# Mutating a minibinder against an Aha1-like domain

Our target is the Activator of Hsp90 ATPase homologue 1/2-like C-terminal domain-containing protein from Pseudomonadota.

Target sequence: MTQASAAHTSFVIERSFAAPPAAVFTAWSDLESKRQWSDCHAENTVEFSLDFRPLGRETHRVAHPEHGDQVVEKVFFDIRVDRRIVFGYDITVNGQRLSVSLVTVEFTPTSTGTRMIYTEQIAYLDGHHDLEQRIHGTGEGLDRLRLHVEAYRGVVQ

Starting minibinder: SEEKYKDFDSSFREAFGFTDDQLKILRKIYDYLKEKNIKDEGKIYFFLKDAFRDMGVPSDSEKLKKAFSLLYYFAFN

The predicted pose of the binder on its target:
């Protein structure tokens, strides 16, 4: 039934930040910043690397003692500083690729900071489906991004 | 009182030539790190990069490493 199949869907998440576009963008482009907000499994992370440039890669590998390996590999395709990031990524669990996505992140200045629009198009592979969990987990990650970026402003304001 | 920042201010002025306005930003970061006992190097480095951006200071790696060492010393040593 699910052999060699692909099913496609998409979602959009919008977040507002009390910070300028350059600060929000830097949280994506800088390795230490990206690790801080995006790695919620740090004690099990065996690799987190970032080469933030067109055709550069980001790798996040988690080795959980009971649940096995999770690997997220990203490739960046289009970067407009402070404005837009386009990347593809996959998720592999225990050697099985579950999905491949294209993501567009857009940053627009507003009177109070930045509006960020995260758009993801997904190909789910071989019967795998996790859309509700994917949206929820992505939203939580972007909320951590907002807390990370806004923490500095709360300290210095 | 500004007395508790005397050596802090002097060190950053000597190392970087920071203005009083720039030092005000660094003092707030220092107080926060110390109060919350935040020793996570990634978090401290992130705060310094944002501070340099607000100060208009170029974020080269040598300046950031120097600022990190000095800030960490005052906050936790």
């Amino acid at each position: 039934m699910t052999q060699a199949s692909a099913a496609h869907t998409s979602f959009v998440i919008e977040r507002s930040f009390a910070a300028p576009p350059a600060a929000v963008f830097t949280a994506w482009s800088d390795l230490e910043s990206k690790r801080q907000w995006s790695d919620c499994h740090a004690e099990n992370t065996v690799e987190f690397s970032l080469d933030f440039r067109p055709l550069g890669r980001e790798t996040h590998r988690v080795a959980h003692p009971e649940h096995g390996d999770q690997v997220v590999e990203k490739v960046f395709f289009d970067i407009r500083v402070d404005r837009r990031i386009v990347f593809g990524y996959d998720i592999t669990v225990n050697g099985q690729r579950l999905s491949v996505s294209l993501v567009t992140v857009e940053f627009t200045p507003t009177s109070t900071g930045t509006r960020m629009i995260y758009t993801e198009q997904i190909a789910y592979l071989d019967g795998h489906h996790d859309l509700e969990q994917r949206i929820h987990g992505t939203g939580e990650g972007l909320d951590r991004l907002r807390l990370h970026v806004e923490a500095y402003r709360g300290v210095v304001q | 009182s500004e007395e508790k920042y005397k050596d802090f201010d002097s060190s950053f002025r000597e190392a970087f030539g920071f203005t009083d306005d720039q030092l005000k930003i660094l003092r707030k970061i220092y107080d926060y790190l110390k109060e919350k006992n935040i020793k996570d190097e990634g978090k401290i480095y992130f705060f310094l990069k944002d501070a340099f951006r607000d100060m208009g200071v170029p974020s080269d790696s040598e300046k950031l490493k120097k600022a990190f060492s000095l800030l960490y010393y005052f906050a936790f040593n």

Every structure and every effect we discuss comes from comparing computed predictions, and none has been measured.

## K43M/F46W/R53Y

Predicted affinity for the target after K43M/F46W/R53Y is reduced. In the starting binder, Phe46 rests against the target's Ser33, His148 and Val149, Arg53 hydrogen-bonds to its Thr26, and Lys43 only grazes its Gln36. The mutant cannot be placed reliably, so we cannot say which change hurts. The starting sequence remains the working design.

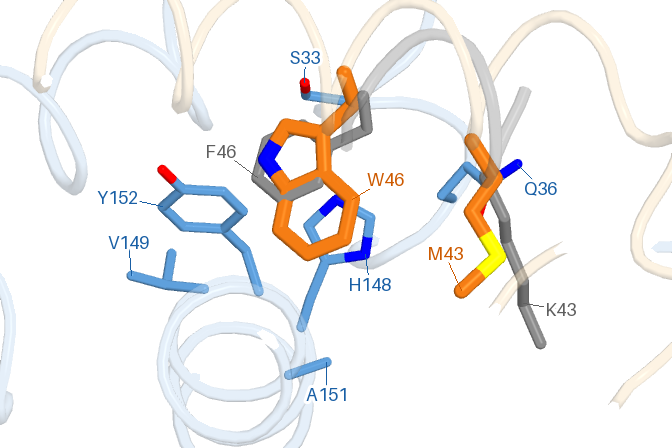
F46W and K43M, with old side chains in gray, new ones in orange, and target residues including Ser33, Gln36 and His148 in blue. Throughout, dashed lines are the polar contacts of just the one model drawn; the text goes by what most predictions agree on, which may be fewer bonds.

## F46S/D50M

The binder with F46S/D50M is expected to bind the target more avidly than the working design. Both sites lie on the binder's third helix. Ser46 keeps only the target's Ser33 from the old phenylalanine contacts. Met50 lies against the target's Tyr152, as the aspartate did, and the backbone at binder positions 50 and 51 now hydrogen-bonds to that tyrosine.

An uncharged, flexible side chain may suit the aromatic ring better than a carboxylate, although we cannot separate the two mutations. We carry both forward.

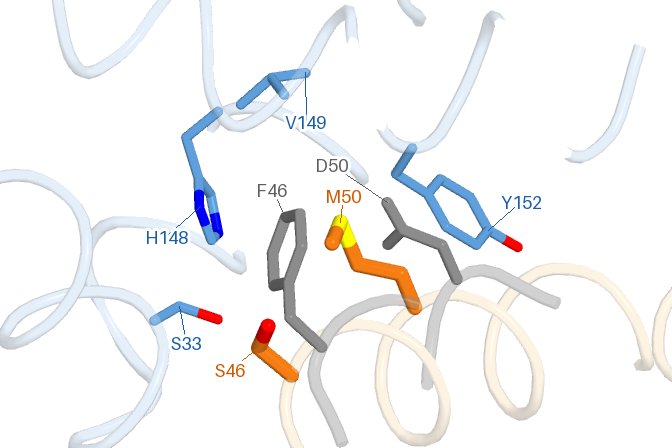
F46S and D50M beside target Ser33, His148, Val149 and Tyr152.

## D40N

If D40N is made, the binder is predicted to bind about equally well. This binder loop residue only brushes the target's Gln36, whether as an acid or an amide, so its charge seems to matter little here. The working design keeps Asp40.

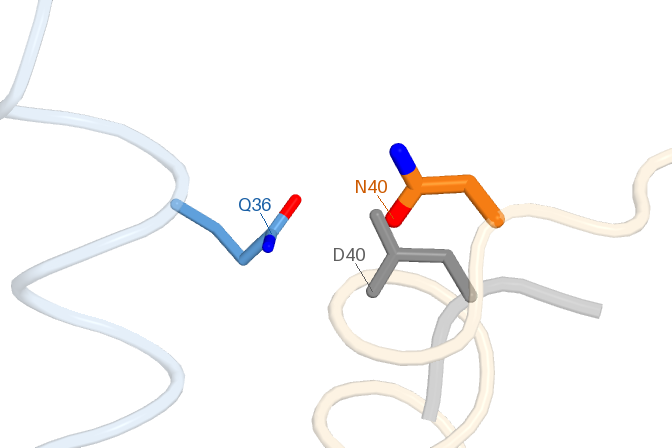
D40N near target Gln36.

## M50K

Predicted affinity after M50K is sharply reduced. The binder's Met50 sits against the target's Tyr152, and with lysine there is no dependable bound arrangement. The two side chains are similar in length, which suggests that the trouble is a charged tip in a partly covered site. Met50 stays.

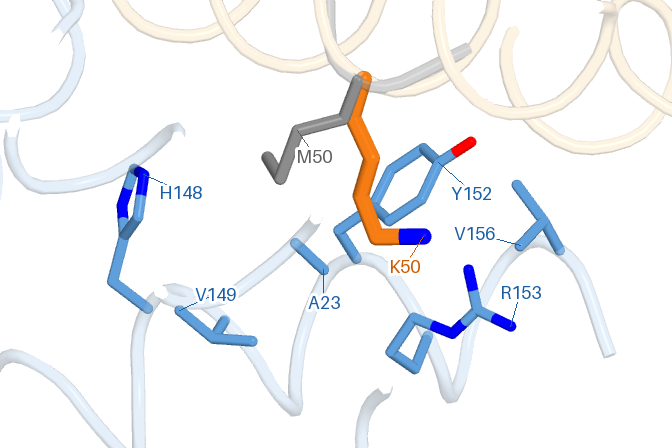
M50K laid onto the earlier pose, near target Ala23, Val149 and Tyr152.

## D54N

The binder with D54N is expected to bind far less avidly than the working design. Its Asp54 hydrogen-bonds to the target's Tyr152 and forms a salt bridge with the target's Arg153. Asparagine keeps the shape but removes the charge, and the placement becomes uncertain. We infer that this pose relies on the carboxylate, and we keep it.

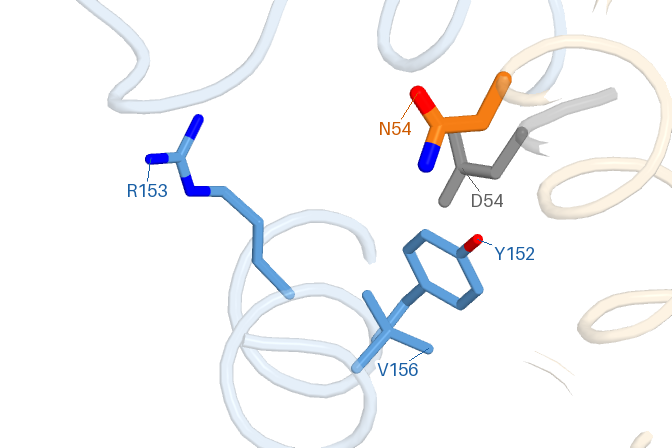
D54N beside target Tyr152, Arg153 and Val156.

## K28M/M50Y

If K28M/M50Y is made, the binder is predicted to bind worse. It also docks differently. Lys28, on the binder's second helix, hydrogen-bonds to the backbone of the target's Val156 and Gln157; Met28 cannot, and rests on the target's Tyr152 instead. The binder's Tyr50 reaches the target's Gln36, Trp37, Arg144 and Leu147 and hydrogen-bonds to its His148. So a well-connected new side chain does not guarantee a better design, and neither mutation is kept.

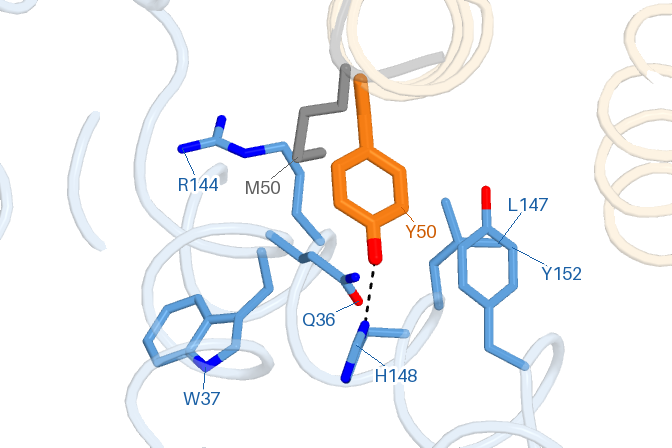
M50Y with the old binder laid onto the new pose, among target Trp37, Arg144, His148 and Tyr152.

## K49I

Predicted affinity after K49I is improved. The binder's Lys49 forms a salt bridge with the target's Asp30, and isoleucine gives that up while still touching the same residue. The contacts alone do not explain the gain. Perhaps an exposed salt bridge is worth less than a compact side chain with little flexibility to lose. Ile49 joins the working design.

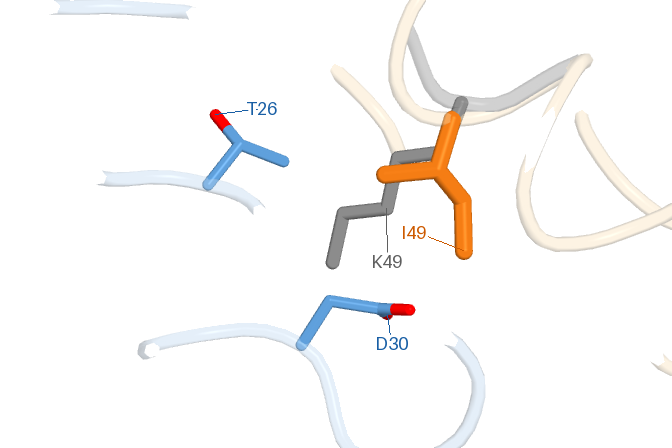
K49I beside target Thr26 and Asp30.

## Y45H

The binder with Y45H is expected to bind more avidly than the working design. Its Tyr45 hardly reaches the target's Glu32, whereas His45 settles against that residue and hydrogen-bonds to the target's Asp30. The binder's Ile49 also picks up the target's Thr26, while its Met50 loses touch with the target's His148. A smaller ring that can donate a hydrogen bond seems well matched to this acidic patch, and we carry it forward.

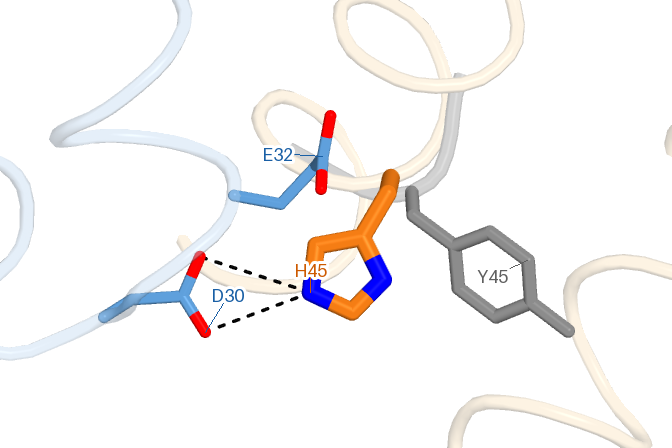
Y45H beside target Asp30 and Glu32.

## K43V/R53E

If K43V/R53E is made, the binder is predicted to bind much worse. Binder position 43 stays marginal to the target's Gln36. Glu53 preserves the arginine's contacts with the target's Ala22 and Thr26, but a salt bridge to the target's Asp82 becomes a close approach of like charges. That repulsion is the likelier cause, though it is not tested alone. We keep neither mutation.

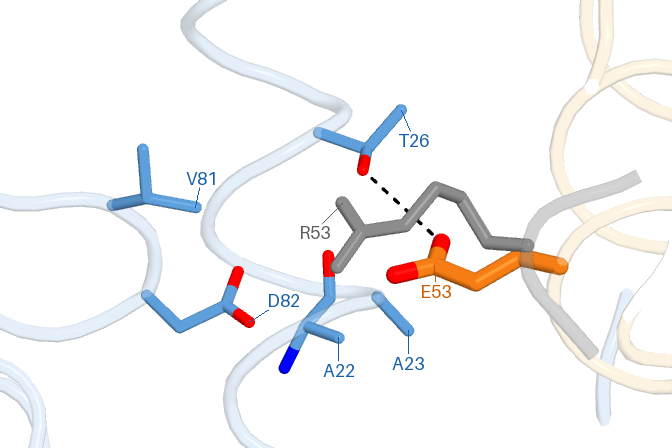
R53E near target Ala22, Thr26 and Asp82.

## K43R/A51L/D54L

Predicted affinity after K43R/A51L/D54L is greatly reduced, and no trustworthy complex emerges. The binder's Lys43 is peripheral, but its Ala51 lies right against the target's Tyr152, where leucine may not fit. Leu54 also removes the carboxylate that pairs with the target's Arg153. Given D54N, that loss could be enough by itself. The working design is unchanged.

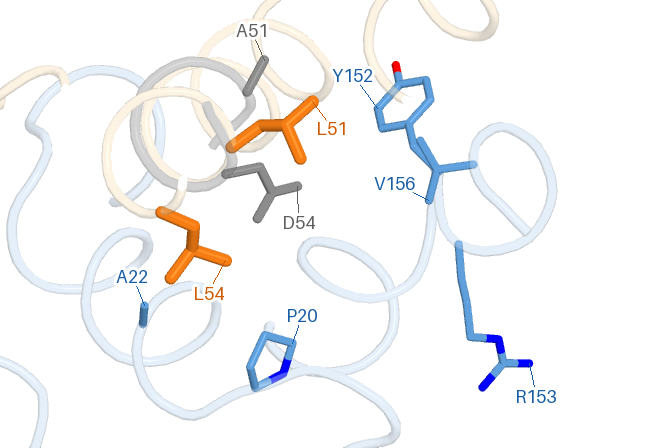
D54L and A51L near target Tyr152, Arg153 and Val156.

## D40N/K43Q/S46I

The binder with D40N/K43Q/S46I is expected to bind more avidly than the working design. The pose shifts. Where the binder's Ser46 met only the target's Ser33, Ile46 also reaches its Ala23, Ala27 and Tyr152, a largely nonpolar surface suited to a branched hydrocarbon.

At the edge, the binder's Gln43 lies against the target's His148 and Ala151 and hydrogen-bonds to the His148 backbone. The binder's Asn40 now hydrogen-bonds to the target's Gln36. Recall that D40N alone made no real difference, so any benefit probably depends on its new neighbors.

There are apparent costs: the binder's Ile25 and Lys28 let go of the target's Val156, and its Glu41 approaches the target's like-charged Glu32. We carry all three mutations forward, without crediting any one.

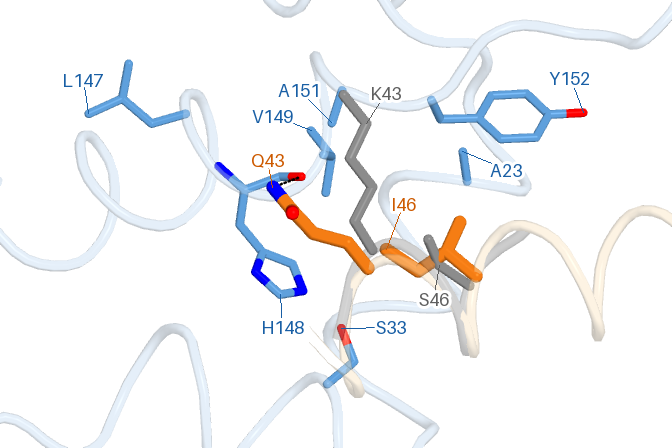
S46I and K43Q with the old binder laid onto the new pose, near target Ala23, Ser33, His148 and Tyr152.

## K28N/G42R/D54Y

If K28N/G42R/D54Y is made, the binder is predicted to bind far worse. No clear pose is found. The binder's Asp54 has no stable partner since the shift, so our earlier salt-bridge argument no longer applies. Its Lys28 hydrogen-bonds to the backbone of the target's Val155, which a shorter asparagine might not reach. Its Gly42 skims the target's Glu32, Ser33, Gln36 and His148, possibly leaving no room for arginine. None of these mutations is kept.

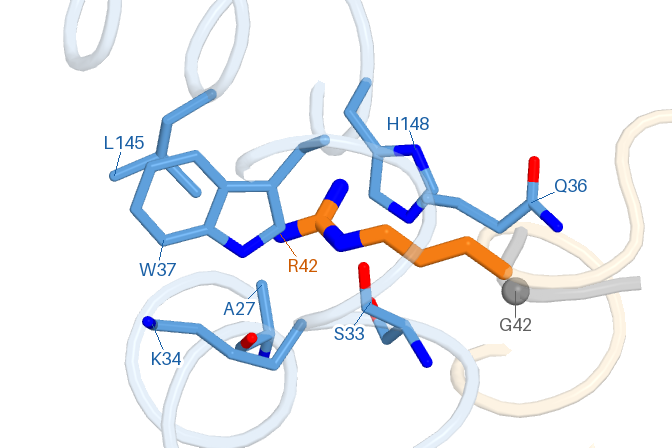
G42R laid onto the earlier pose, near target Ser33, Gln36, Trp37 and His148.

## I29W/L64H

Predicted affinity after I29W/L64H is sharply reduced, and the binder's position becomes uncertain. Its Ile29 only grazes the target's Val155, and its Leu64, on the fourth helix, only grazes the target's Asp30. Such light contacts do not explain the loss, though the mutations might disturb the binder's own fold. We retain the original residues.

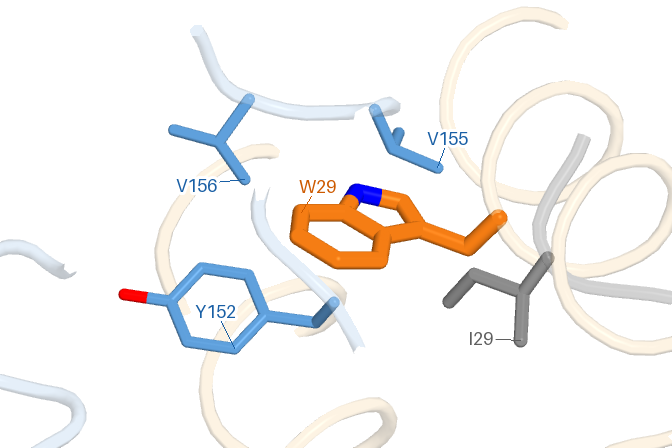
I29W near target Tyr152, Val155 and Val156.

## F47V/I49M

The binder with F47V/I49M is expected to bind far less avidly than the working design. Its Phe47 covers the target's Ala151 and Tyr152, and its Ile49 rests on the target's Thr26 and Asp30. Both replacements are hydrophobic, yet the mutant has no convincing pose, which suggests that shape matters as well. We keep neither.

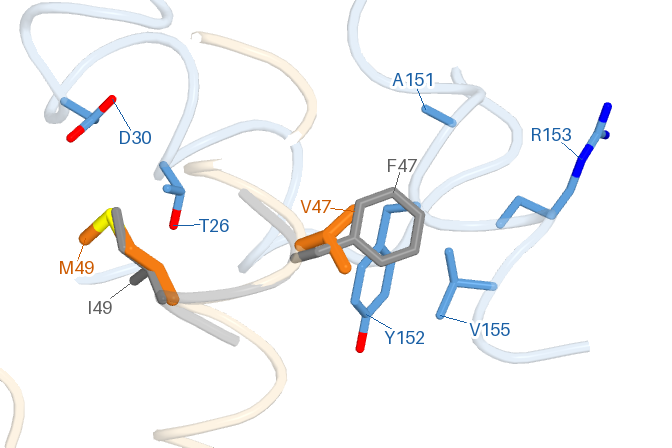
F47V and I49M with target Thr26, Asp30, Ala151 and Tyr152.

## F47V

If F47V is made alone, the binder is predicted to bind much worse. Its Val47 still touches the target's Tyr152, but both it and the binder's Gln43 lose the target's Ala151. A new contact between the binder's Ile46 and the target's Thr26 does not compensate. Valine appears too small to replace the ring, and this could account for the previous result without blaming Met49. Phe47 stays.

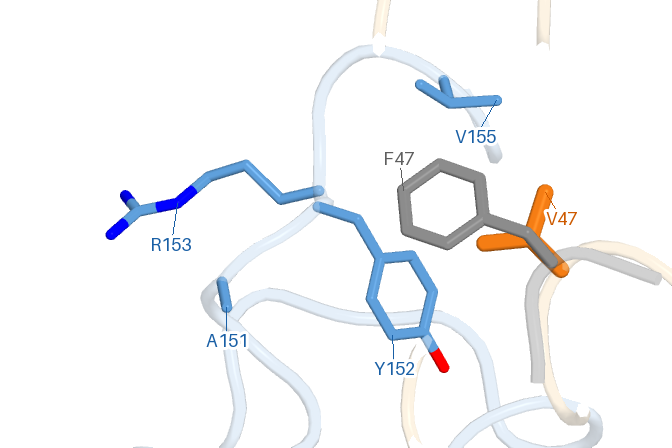
F47V beside target Ala151, Tyr152 and Val155.

## I25M/F47G

Predicted affinity after I25M/F47G is greatly reduced, with no reliable docking. The binder's Ile25 has no consistent target contact to lose. Glycine at binder position 47, however, removes the whole side chain from the target's Ala151 and Tyr152 and may loosen the helix. Given F47V, it is the stronger suspect. The working design stands.

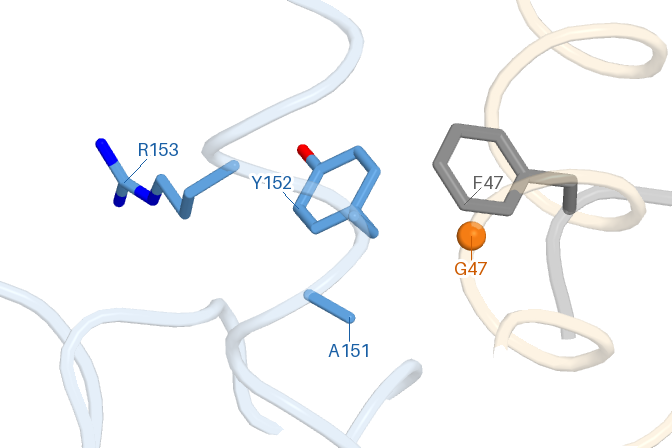
F47G beside target Ala151, Tyr152 and Arg153.

## Q43E/I49Y

The binder with Q43E/I49Y is expected to bind far less avidly than the working design. We get no credible placement. The binder's Gln43 can donate a hydrogen bond to the backbone of the target's His148, and a charged glutamate cannot. Tyrosine at binder position 49 may also be too bulky against the target's Thr26 and Asp30. Either could be responsible, and neither is kept.

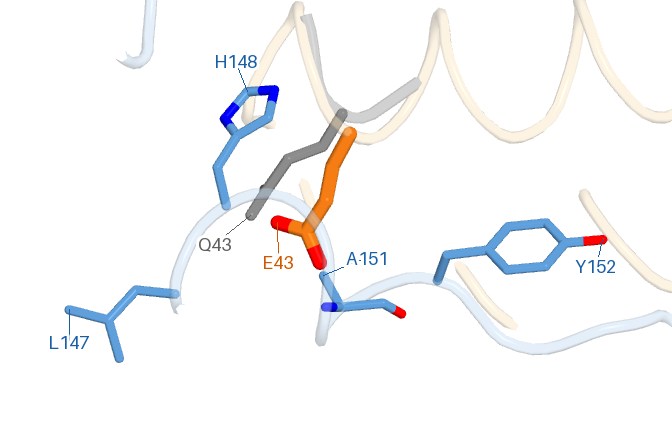
Q43E laid onto the earlier pose, near target Leu147, His148 and Ala151.

## Q43F/M50D

If Q43F/M50D is made, the binder is predicted to bind much worse. Its pose is unresolved. Phenylalanine at binder position 43 cannot make the hydrogen bond to the target's His148. The binder's Met50 now lies against the target's Ala22, Ala23 and Tyr152, and restoring aspartate would put a charge on that largely nonpolar surface. This fits the M50K result, though here the causes are entangled. We keep Gln43 and Met50.

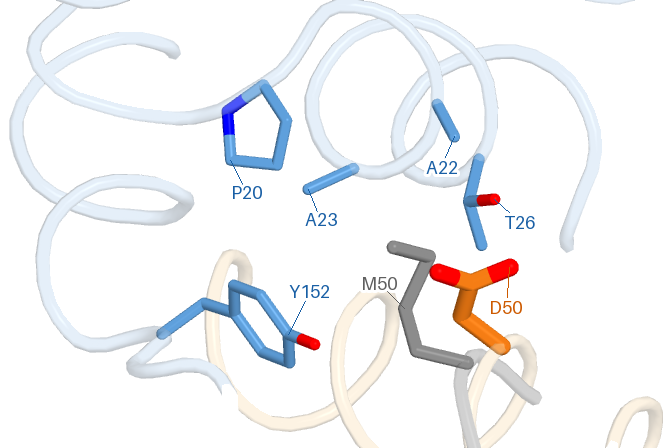
M50D laid onto the earlier pose, near target Ala22, Ala23 and Tyr152.

## I29L/I46V

Predicted affinity after I29L/I46V is sharply reduced. The binder's Leu29 meets the target's Val155 more fully than isoleucine did. Its Val46 keeps the target's Ala23 and Ala27 and adds Thr26, but loses Ser33 and Tyr152. The binder's Asn40 and Gln43 also pull back from the target's Gln36 and Ala151, respectively. Shortening residue 46 may unsettle this pose, although I29L could contribute. Neither mutation is kept.

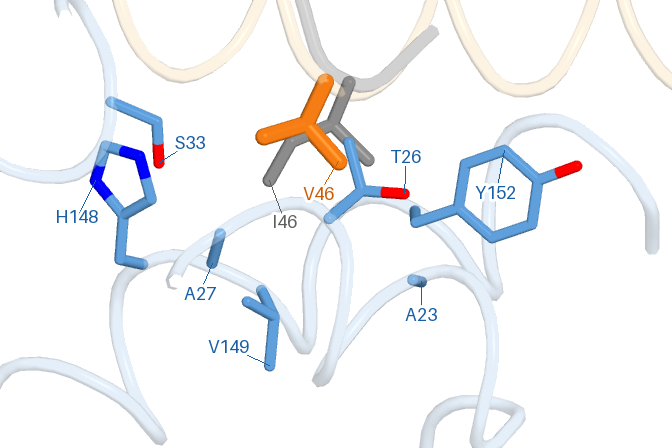
I46V among target Ala23, Thr26, Ala27, Ser33 and Tyr152.

## What this target wants

The best design is the one reached with D40N/K43Q/S46I. Relative to the start it carries D40N/K43Q/Y45H/F46I/K49I/D50M. It is predicted to bind far better, and its modelled interface is confident.

Final sequence: SEEKYKDFDSSFREAFGFTDDQLKILRKIYDYLKEKNIKNEGQIHIFLIMAFRDMGVPSDSEKLKKAFSLLYYFAFN

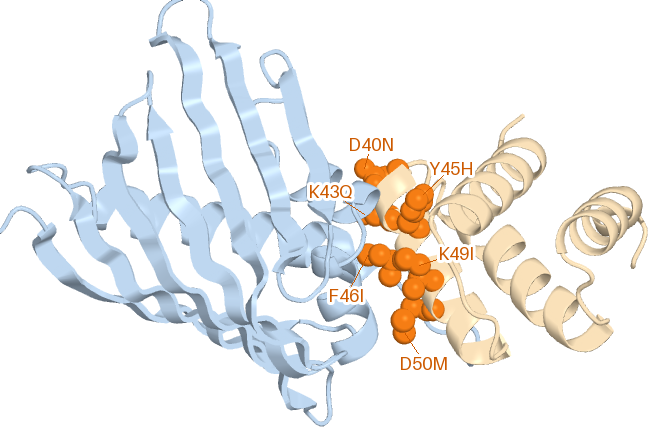
The final complex, with the target in pale blue, the binder in pale orange, and side chains that differ from the start as orange spheres.

The predictions favor an interface carried by the binder's third helix, with a nonpolar center around the target's Tyr152. On the binder, that means isoleucine at 46, a phenylalanine ring at 47 and methionine at 50, together covering that tyrosine and the target's Ala22, Ala23, Ala27 and Ala151. A compact isoleucine at binder position 49 extends the patch to the target's Thr26 and Asp30.

Around this center, they favor matched polar groups. The binder's His45 pairs with the target's Asp30, and its Arg53 with the target's Asp82. The neutral amides of its Asn40 and Gln43 meet the target's Gln36 and His148 backbone, and its Lys28 reaches the target's Val155 backbone.

The clearest things to avoid on the binder are a smaller side chain at 47, lysine at 50 and, in the earlier pose, loss of the charge at 54. Designs with several mutations also caution against an acid at 43, 50 or 53, bulk at 42 or 51, and valine at 46. Whenever the pose moves, check these preferences again, because a side chain's partners can change with it.